User: The target is the DUF5348 domain-containing protein from Lacticaseibacillus.

Target sequence: MATIEYNPDSQRYVIDGVELHAGYPVTLILADGSDFETHIESDAGGWYLVGLKDSDRYNIAGLKAKGY

Starting antibody Fv, numbered sequentially along each chain (H: heavy, L: light, target residues unprefixed): VH: QVQLQQSGPELVRPGASVKMSCKASGYTFTKRDMHWVKQRPGQALEWIGMIDPNNGRTTLNQKFRGKATLNVDKSSNTAYMQLSSLTSEDSAVYYCARFRGGLDYWGQGTTLTVSS VL: DIQMTQSPASLSASVGETVTITCRASENVLFLLTWYQQKQGKSPQLLVYNADKLAEGVPSRFSGSGSGTQFSLKINSLQPEDFGGYFCQHNLVDPFTFGGGTKLEVK

The two are predicted to dock like this:
Amino acid sequence: MATIEYNPDSQRYVIDGVELHAGYPVTLILADGSDFETHIESDAGGWYLVGLKDSDRYNIAGLKAKGY
Amino acid sequence: QVQLQQSGPELVRPGASVKMSCKASGYTFTKRDMHWVKQRPGQALEWIGMIDPNNGRTTLNQKFRGKATLNVDKSSNTAYMQLSSLTSEDSAVYYCARFRGGLDYWGQGTTLTVSS
Amino acid sequence: DIQMTQSPASLSASVGETVTITCRASENVLFLLTWYQQKQGKSPQLLVYNADKLAEGVPSRFSGSGSGTQFSLKINSLQPEDFGGYFCQHNLVDPFTFGGGTKLEVK
């Protein structure tokens, strides 16, 4: 179990100290305990996880994910 | 169709500098990091570094610190690499490549020849 | 820096054979390992990313496997267009170093 963190110096998200680059896999752990397999991408609004329907698309810090 | 079009071959003398370009098309330039790779004839690929086109943040292989400088021009969708204090060891093909999962699209390469 | 050691450095095989190329990392790189093909005189092309995901357009006779420090690229039923160079690269942390390469030659 890991938490997605934001590094303001690099302006990048990290999991377990690993900086995420476009196309890196991320498996979220949803509130019901199920896994949601996705990956990170970037567009004009910033970094986001593909297929996530929440209104905070570009604010993924704090989400629970499988460790790297 | 993603394309990375690199500038033409360069023939230079030792001690000079050269600036080569990589023009991107077919995708949003600021959405993916641009990497640079060196390959001397018959040899392995060597990672030079990468640049975030959105904010200009560069990360260089320590081996190329002081040798390579990476820049972007967002208005022309072009990445640049400058190599300074050239020696015969800098004679190689240089590639730009876009990163998504891996280096998924590559330029055609720019051949640099440093001759005395 | 994380060193990538590729083996073998060269390999001779016939069309229709199955070959395996290996890549070893000096430190754990998780699953952040890519494979490239480079035909003579051409730019490299992405084959496999994240250890086992085929890039778009890559034939299913290619497969990647491994994690941590040990990785393999397998090519089933070699075709004439498969001869050339193969490189691995990790992308865990900078520098994103390449392996020394494997030259696959027709026997």
């Amino acid at each position: 179990m890991a938490t997605i963190e934001y590094n303001p110096d690099s302006q990048r998200y990290v999991i377990d100290g690993v900086e995420l680059h476009a196309g890196y896999p991320v498996t979220l752990i949803l509130a019901d305990g199920s896994d949601f397999e996705t990956h990170i991408e970037s567009d004009a609004g910033g970094w986001y996880l593909v297929g996530l329907k929440d209104s905070d698309r570009y604010n993924i810090a704090g989400l629970k994910a499988k460790g790297y | 169709q993603v394309q990375l079009q690199q500038s033409g071959p360069e023939l230079v003398r030792p001690g000079a500098s050269v600036k080569m370009s990589c023009k991107a098309s077919g995708y949003t330039f600021t959405k993916r990091d641009m990497h640079w790779v060196k390959q001397r004839p018959g040899q392995a690929l060597e990672w030079i570094g990468m640049i975030d086109p959105n904010n200009g943040r560069t990360t260089l292989n320590q081996k190329f610190r002081g040798k390579a400088t990476l820049n972007v021009d967002k208005s022309s969708n072009t990445a640049y690499m400058q190599l300074s204090s050239l020696t015969s060891e800098d004679s190689a093909v240089y590639y730009c490549a876009r990163f998504r999962g891996g280096l998924d699209y590559w330029g055609q390469g720019t051949t640099l020849t440093v001759s005395s | 820096d994380i060193q990538m050691t590729q083996s073998p450095a060269s390999l001779s095989a016939s069309v229709g054979e199955t070959v395996t190329i290996t890549c070893r990392a000096s430190e754990n790189v998780l699953f952040l390992l890519t494979w490239y093909q480079q035909k003579q005189g051409k730019s490299p092309q992405l084959l496999v990313y994240n250890a086992d995901k085929l890039a778009e357009g890559v034939p299913s006779r290619f497969s990647g496997s491994g994690s941590g420090t040990q990785f393999s690229l397998k090519i089933n039923s070699l075709q004439p267009e498969d001869f050339g160079g193969y490189f691995c690269q990790h992308n865990l942390v900078d520098p994103f170093t390449f392996g020394g390469g494997t030259k696959l030659e027709v026997k």

Reply: All structures and effects on binding here are computed, not measured.

User: The first variant changes H:arginine 32 to serine and L:phenylalanine 96 to serine. The arginine touches Ala22, salt-bridges Glu41 and hydrogen-bonds to Ser42's backbone, while the phenylalanine rests on His21. What is the expected affinity change?

Reply: A large predicted decrease, so the starting design remains the parent. No reliable pose emerges. Serine is probably too short to replace either side chain, though their effects can't be separated.

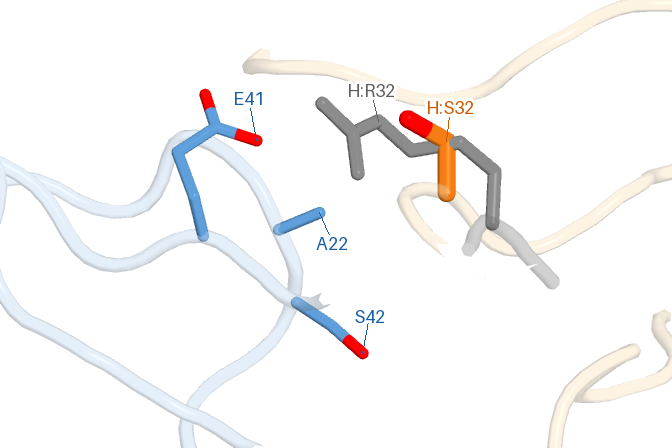
H:arginine 32 to serine near Ala22, Glu41 and Ser42, with the old side chain gray, the new one orange and target residues blue. Dashes in these pictures mark polar contacts in a single prediction; the text goes by what most predictions agree on, which may be fewer bonds.

User: How would L:leucine 32 to isoleucine and L:phenylalanine 96 to methionine change engagement? The old residues lie against Tyr24 and His21, respectively.

Reply: They greatly weaken predicted engagement, leaving no trustworthy pose. Both replacements are hydrophobic, which suggests that shape matters: isoleucine branches earlier, and methionine lacks a flat ring.

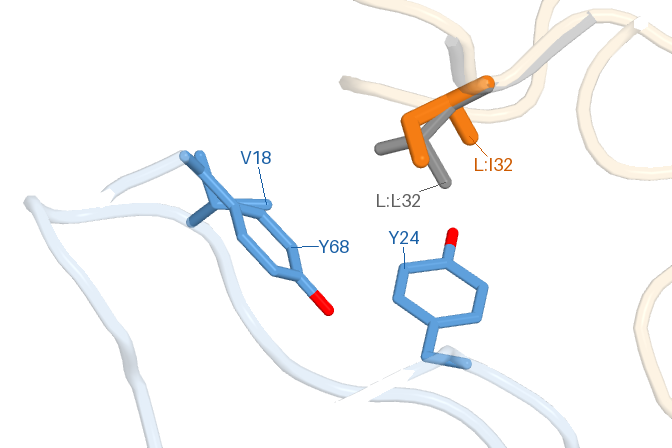
L:leucine 32 to isoleucine, overlaid on the parent's pose, with Val18, Tyr24 and Tyr68.

User: Explain briefly how H:arginine 32 to phenylalanine and L:phenylalanine 31 to isoleucine affect binding. The arginine contacts Ala22, Glu41 and Ser42, and L:Phe31 meets Pro25 and Tyr68.

Reply: They erode predicted binding. H:Phe32 keeps only Ala22, and L:Ile31 only Pro25. Losing the Glu41 salt bridge, the ring against Tyr68, or both may be responsible.

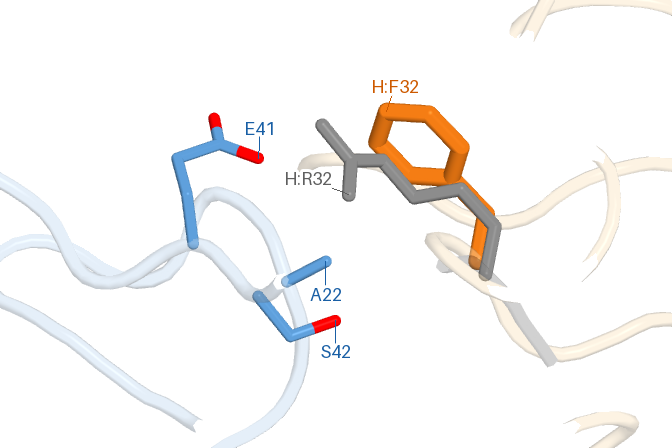
H:arginine 32 to phenylalanine, with Ala22, Glu41 and Ser42.

User: H:Met50 sits against His21, and L:Phe31 against Pro25 and Tyr68. What should happen to affinity with H:methionine 50 to histidine and L:phenylalanine 31 to methionine?

Reply: A decrease is predicted. H:His50 only grazes His21, and L:Met31 finds no lasting contact. Plausibly, flexible methionine fits beside His21, whereas Pro25 and Tyr68 prefer a broad ring.

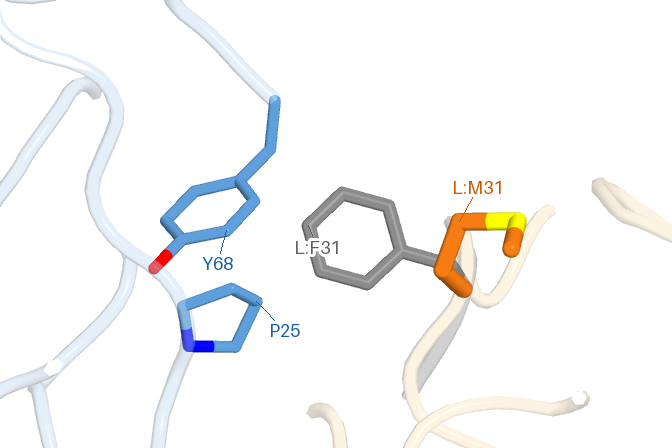
L:phenylalanine 31 to methionine, with Pro25 and Tyr68.

User: H:Asp33 salt-bridges Arg12 and hydrogen-bonds to His21, while L:Asn91 bonds to Tyr24 through backbone and side chain. How would H:aspartate 33 to asparagine and L:asparagine 91 to leucine alter engagement?

Reply: Modelled engagement weakens sharply, with no dependable pose. Sizes hardly change, so the likely cause is chemical: one change removes the charge facing Arg12, the other a polar group facing Tyr24.

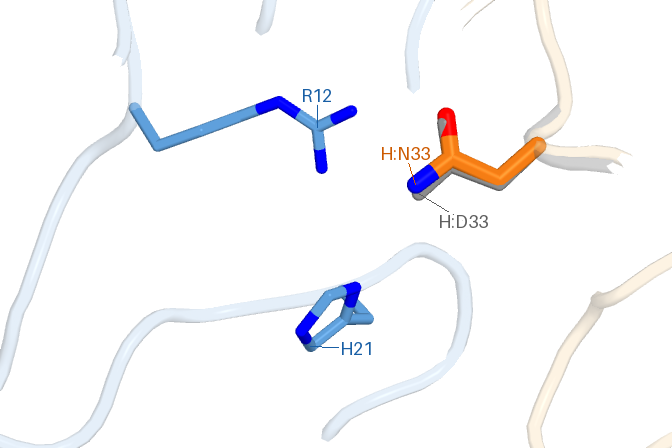
H:aspartate 33 to asparagine, overlaid on the parent's pose, with Arg12 and His21.

User: What do H:lysine 31 to asparagine and H:asparagine 54 to glutamine do to binding? The lysine leans on Ser42 and Asp43, and H:Asn54 has no stable target contact.

Reply: They boost predicted binding, and this variant becomes the parent. H:Asn31 touches the same residues and H:Gln54 still has no regular partner, so the contacts don't explain the gain.

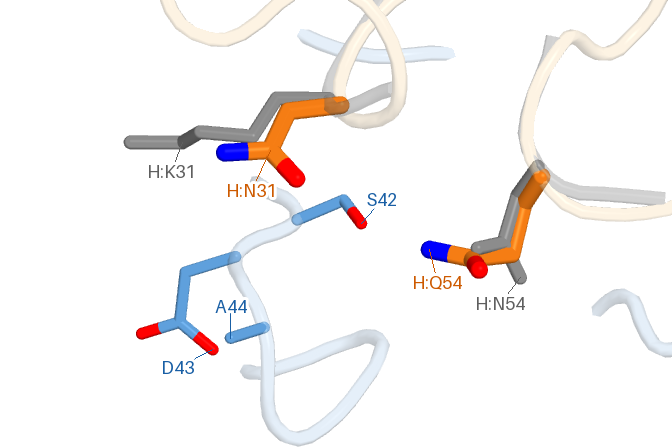
H:lysine 31 to asparagine and H:asparagine 54 to glutamine, with Ser42, Asp43 and Ala44.

User: What affinity change is expected from H:asparagine 31 to histidine and H:arginine 100 to tyrosine? The asparagine touches Ser42 and Asp43. The arginine covers Ala22 and Gly23, hydrogen-bonds to His39 and salt-bridges Glu41.

Reply: None to speak of is predicted, so the parent stays. H:His31 adds a hydrogen bond to Ala44's backbone. H:Tyr100 retains the arginine's partners, now packing against and hydrogen-bonding to Glu41, which may substitute for the salt bridge.

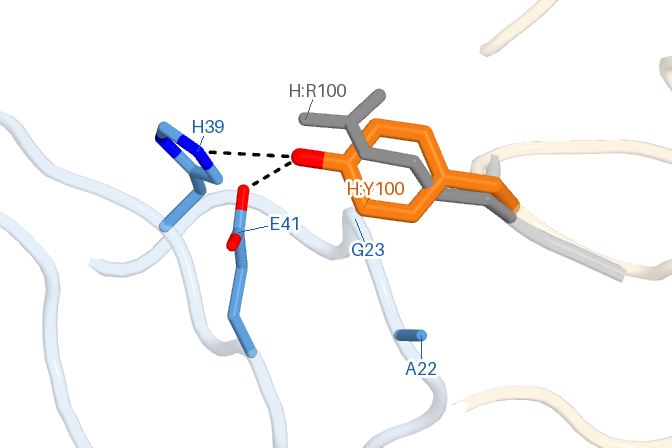
H:arginine 100 to tyrosine, with Ala22, Gly23, His39 and Glu41.

User: H:Met50 and L:Phe96 both press on His21. How would H:methionine 50 to leucine and L:phenylalanine 96 to methionine affect engagement?

Reply: They weaken it greatly in the prediction. L:Met96 still reaches His21, but H:Leu50 doesn't, and L:Asn91 loses its side-chain bond to Tyr24. The packing around His21 seems to need particular shapes.

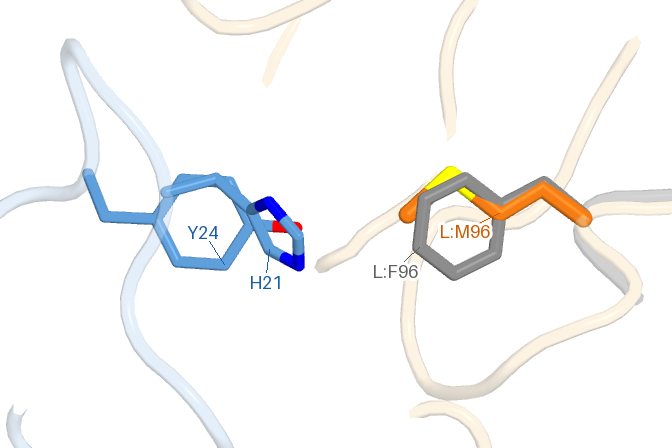
L:phenylalanine 96 to methionine, with His21 and Tyr24.

User: H:Asn55 hydrogen-bonds to Gln11, and H:Gly101 pairs backbone to backbone with Ala22. Explain the effect of H:asparagine 55 to aspartate and H:glycine 101 to glutamate.

Reply: They erode predicted binding. H:Asp55 scarcely meets Gln11, while H:Glu101 keeps the backbone bond and adds packing on Gly23 and Tyr24. New bonds form to Ser42 and Gln11, but links to His21, Glu19 and Tyr24 break. A side chain replacing glycine may crowd its neighbours, and extra negative charge may suit this acidic target poorly.

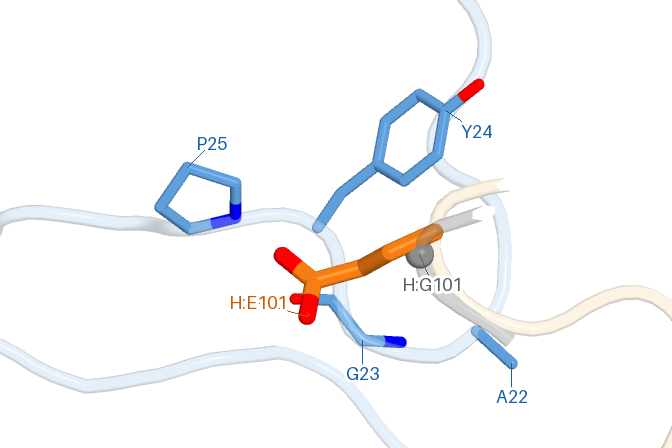
H:glycine 101 to glutamate, with Ala22, Gly23, Tyr24 and Pro25.

User: What is expected of affinity after L:asparagine 50 to leucine and L:asparagine 91 to tryptophan? The first asparagine touches Pro25, and the second hydrogen-bonds to Tyr24.

Reply: A large computed decrease. L:Leu50 contacts Tyr24 and Pro25, but L:Trp91 merely brushes Tyr24, and H:Asp33 and H:Met50 both lose His21. Tryptophan's bulk may push this region apart.

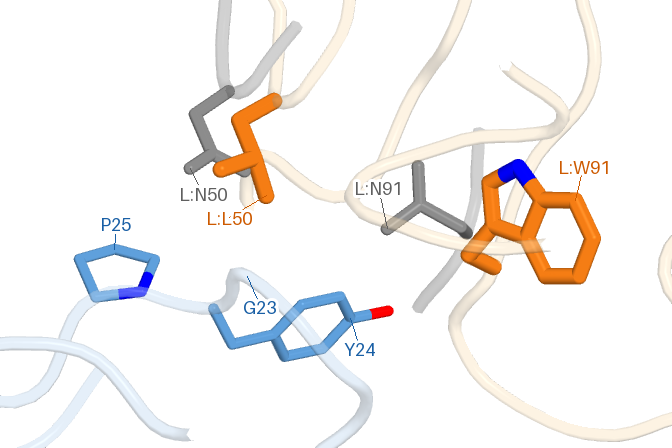
L:asparagine 50 to leucine and L:asparagine 91 to tryptophan, with Gly23, Tyr24 and Pro25.

User: How would H:asparagine 55 to threonine and H:arginine 100 to aspartate change engagement? The asparagine bonds to Gln11, and the arginine contacts Ala22, Gly23, His39 and Glu41.

Reply: Predicted engagement is about unchanged, and the parent stays. H:Thr55 hardly reaches Gln11, H:Asp100 puts like charge near Glu41, and L:Asn91 loses its side-chain bond to Tyr24. L:Asn50 gains a bond to Gly23's backbone, but the contacts don't really explain this tolerance.

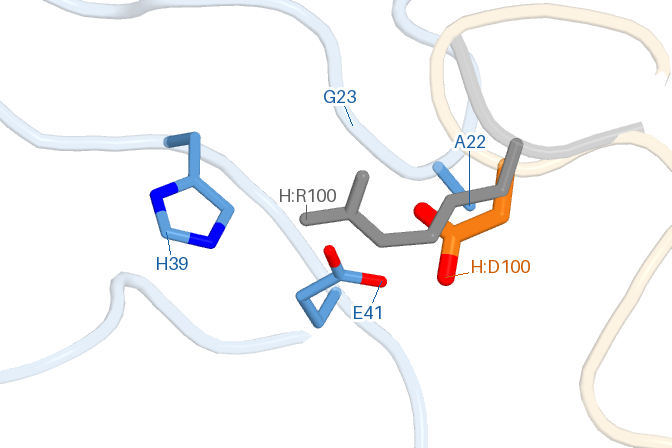
H:arginine 100 to aspartate, with Ala22, Gly23, His39 and Glu41.

User: Explain what H:arginine 57 to isoleucine and H:arginine 100 to tyrosine do. H:Arg57 touches Ser10, salt-bridges Glu19 and lies near the positive Arg12. H:Arg100 spans Ala22, Gly23, His39 and Glu41.

Reply: They boost modelled binding, making this the new parent. H:Ile57 nestles against Ser10 and Gln11, H:Tyr100 again keeps the arginine's partners, and H:Asn31 bonds to Ser42's backbone. Relieving repulsion with Arg12 may help, although the Glu19 salt bridge goes, as does the one from H:Asp52 to Arg12. Neither change is tested alone.

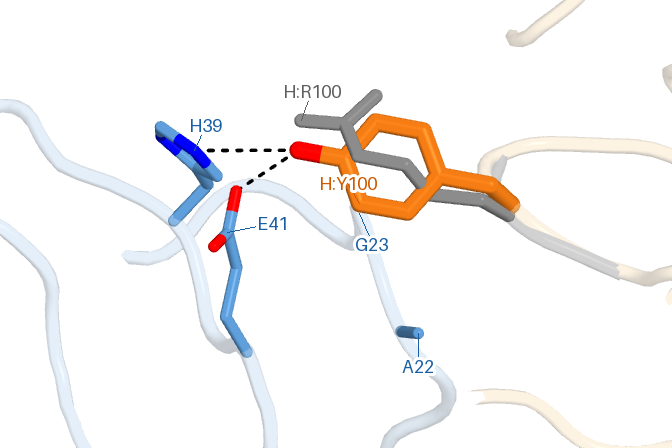
H:arginine 100 to tyrosine, with Ala22, Gly23, His39 and Glu41.

User: H:Asn55 packs against and bonds to Gln11, and L:Leu32 rests on Tyr24. What affinity change is expected from H:asparagine 55 to tyrosine and L:leucine 32 to aspartate?

Reply: A steep predicted drop, without a credible pose. Burying a charge against Tyr24's ring is probably costly, though the bulky H:Tyr55 could contribute too.

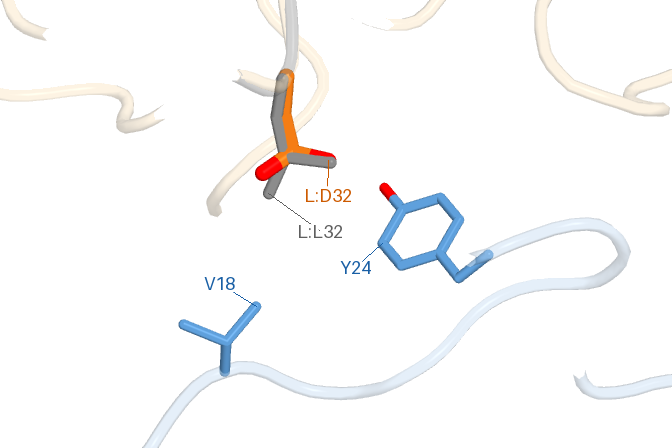
L:leucine 32 to aspartate, overlaid on the parent's pose, with Val18 and Tyr24.

User: How would H:asparagine 55 to arginine and L:leucine 92 to isoleucine alter engagement? The asparagine contacts Gln11, and the leucine Val18.

Reply: They strengthen predicted engagement, and this variant takes over as parent. H:Arg55 lies along Gln11 and Trp47 and hydrogen-bonds to Ser42, while L:Ile92 keeps Val18. H:Gln54 now touches Ala44 and bonds to its backbone, though H:Asp33 loses its His21 bond. Arginine's reach is a plausible reason, but the isoleucine may share the credit.

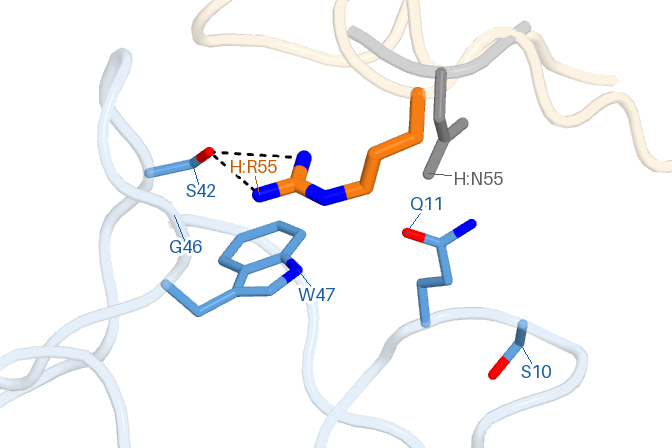
H:asparagine 55 to arginine, with Ser10, Gln11, Ser42, Gly46 and Trp47.

User: H:Asn31 touches Ser42 and Asp43, and H:Tyr100 contacts Ala22, Gly23, His39 and Glu41. Explain the effect of H:asparagine 31 to lysine and H:tyrosine 100 to asparagine.

Reply: They severely erode predicted binding. H:Lys31 bonds to Tyr48 and Ser42's backbone, but H:Asn100 only skims Ala22 and Gly23. H:Gln54 loses its backbone bonds to Asp43 and Ala44, and H:Ile57 leaves Ser10. Since the similarly short aspartate is tolerated at H:100 in an earlier variant, the lost ring may not be the whole cause; lysine might also displace H:Gln54.

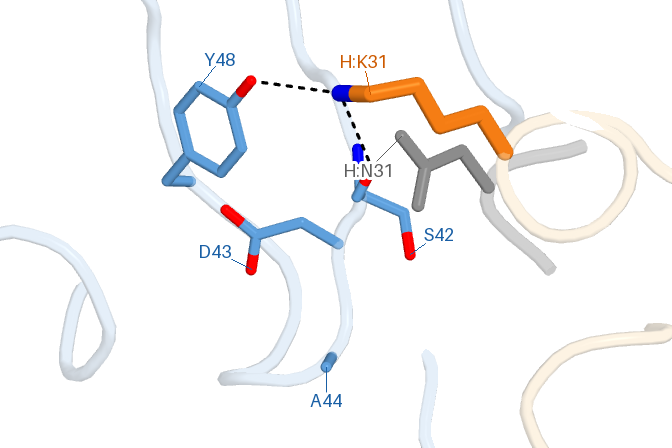
H:asparagine 31 to lysine, with Ser42, Asp43, Ala44 and Tyr48.

User: Which design is best overall, and what does this target want?

Reply: The best is the current parent, carrying H:Asn31, H:Gln54, H:Arg55, H:Ile57, H:Tyr100 and L:Ile92. It has a confidently modelled interface and is predicted to bind far better than the start.

Final sequence: VH: QVQLQQSGPELVRPGASVKMSCKASGYTFTNRDMHWVKQRPGQALEWIGMIDPQRGITTLNQKFRGKATLNVDKSSNTAYMQLSSLTSEDSAVYYCARFYGGLDYWGQGTTLTVSS VL: DIQMTQSPASLSASVGETVTITCRASENVLFLLTWYQQKQGKSPQLLVYNADKLAEGVPSRFSGSGSGTQFSLKINSLQPEDFGGYFCQHNIVDPFTFGGGTKLEVK

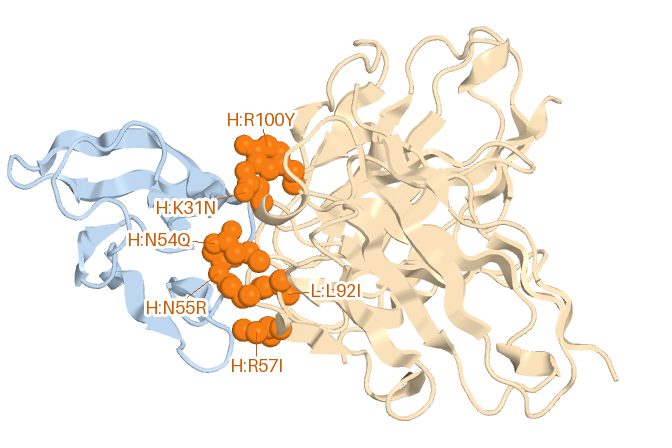
The final complex, with the target pale blue, the binder pale orange and side chains differing from the start as orange spheres.

Because changes come in pairs, single-position preferences are inferences. The predictions favor preserving a close fit around His21 and Tyr24: flexible H:Met50, aromatic H:Phe99 and L:Phe96, hydrophobic L:Leu32, small polar L:Asn91, and H:Gly101 against Ala22's backbone. They also favor the L:Phe31 ring on Pro25 and Tyr68, positive H:Arg32 facing Glu41, and negative H:Asp33 facing Arg12.

Around this core, they favor neutral amides at H:31 and H:54 near Ser42 to Ala44, a long arginine at H:55 reaching Trp47, uncharged isoleucine at H:57 beside Ser10 and Gln11, tyrosine at H:100 bonding to His39 and Glu41, and a branched hydrophobic residue at L:92 on Val18. They argue against removing the charges at H:32 and H:33, placing bulk or charge against Tyr24, and reshaping the core, even with seemingly conservative hydrophobic swaps.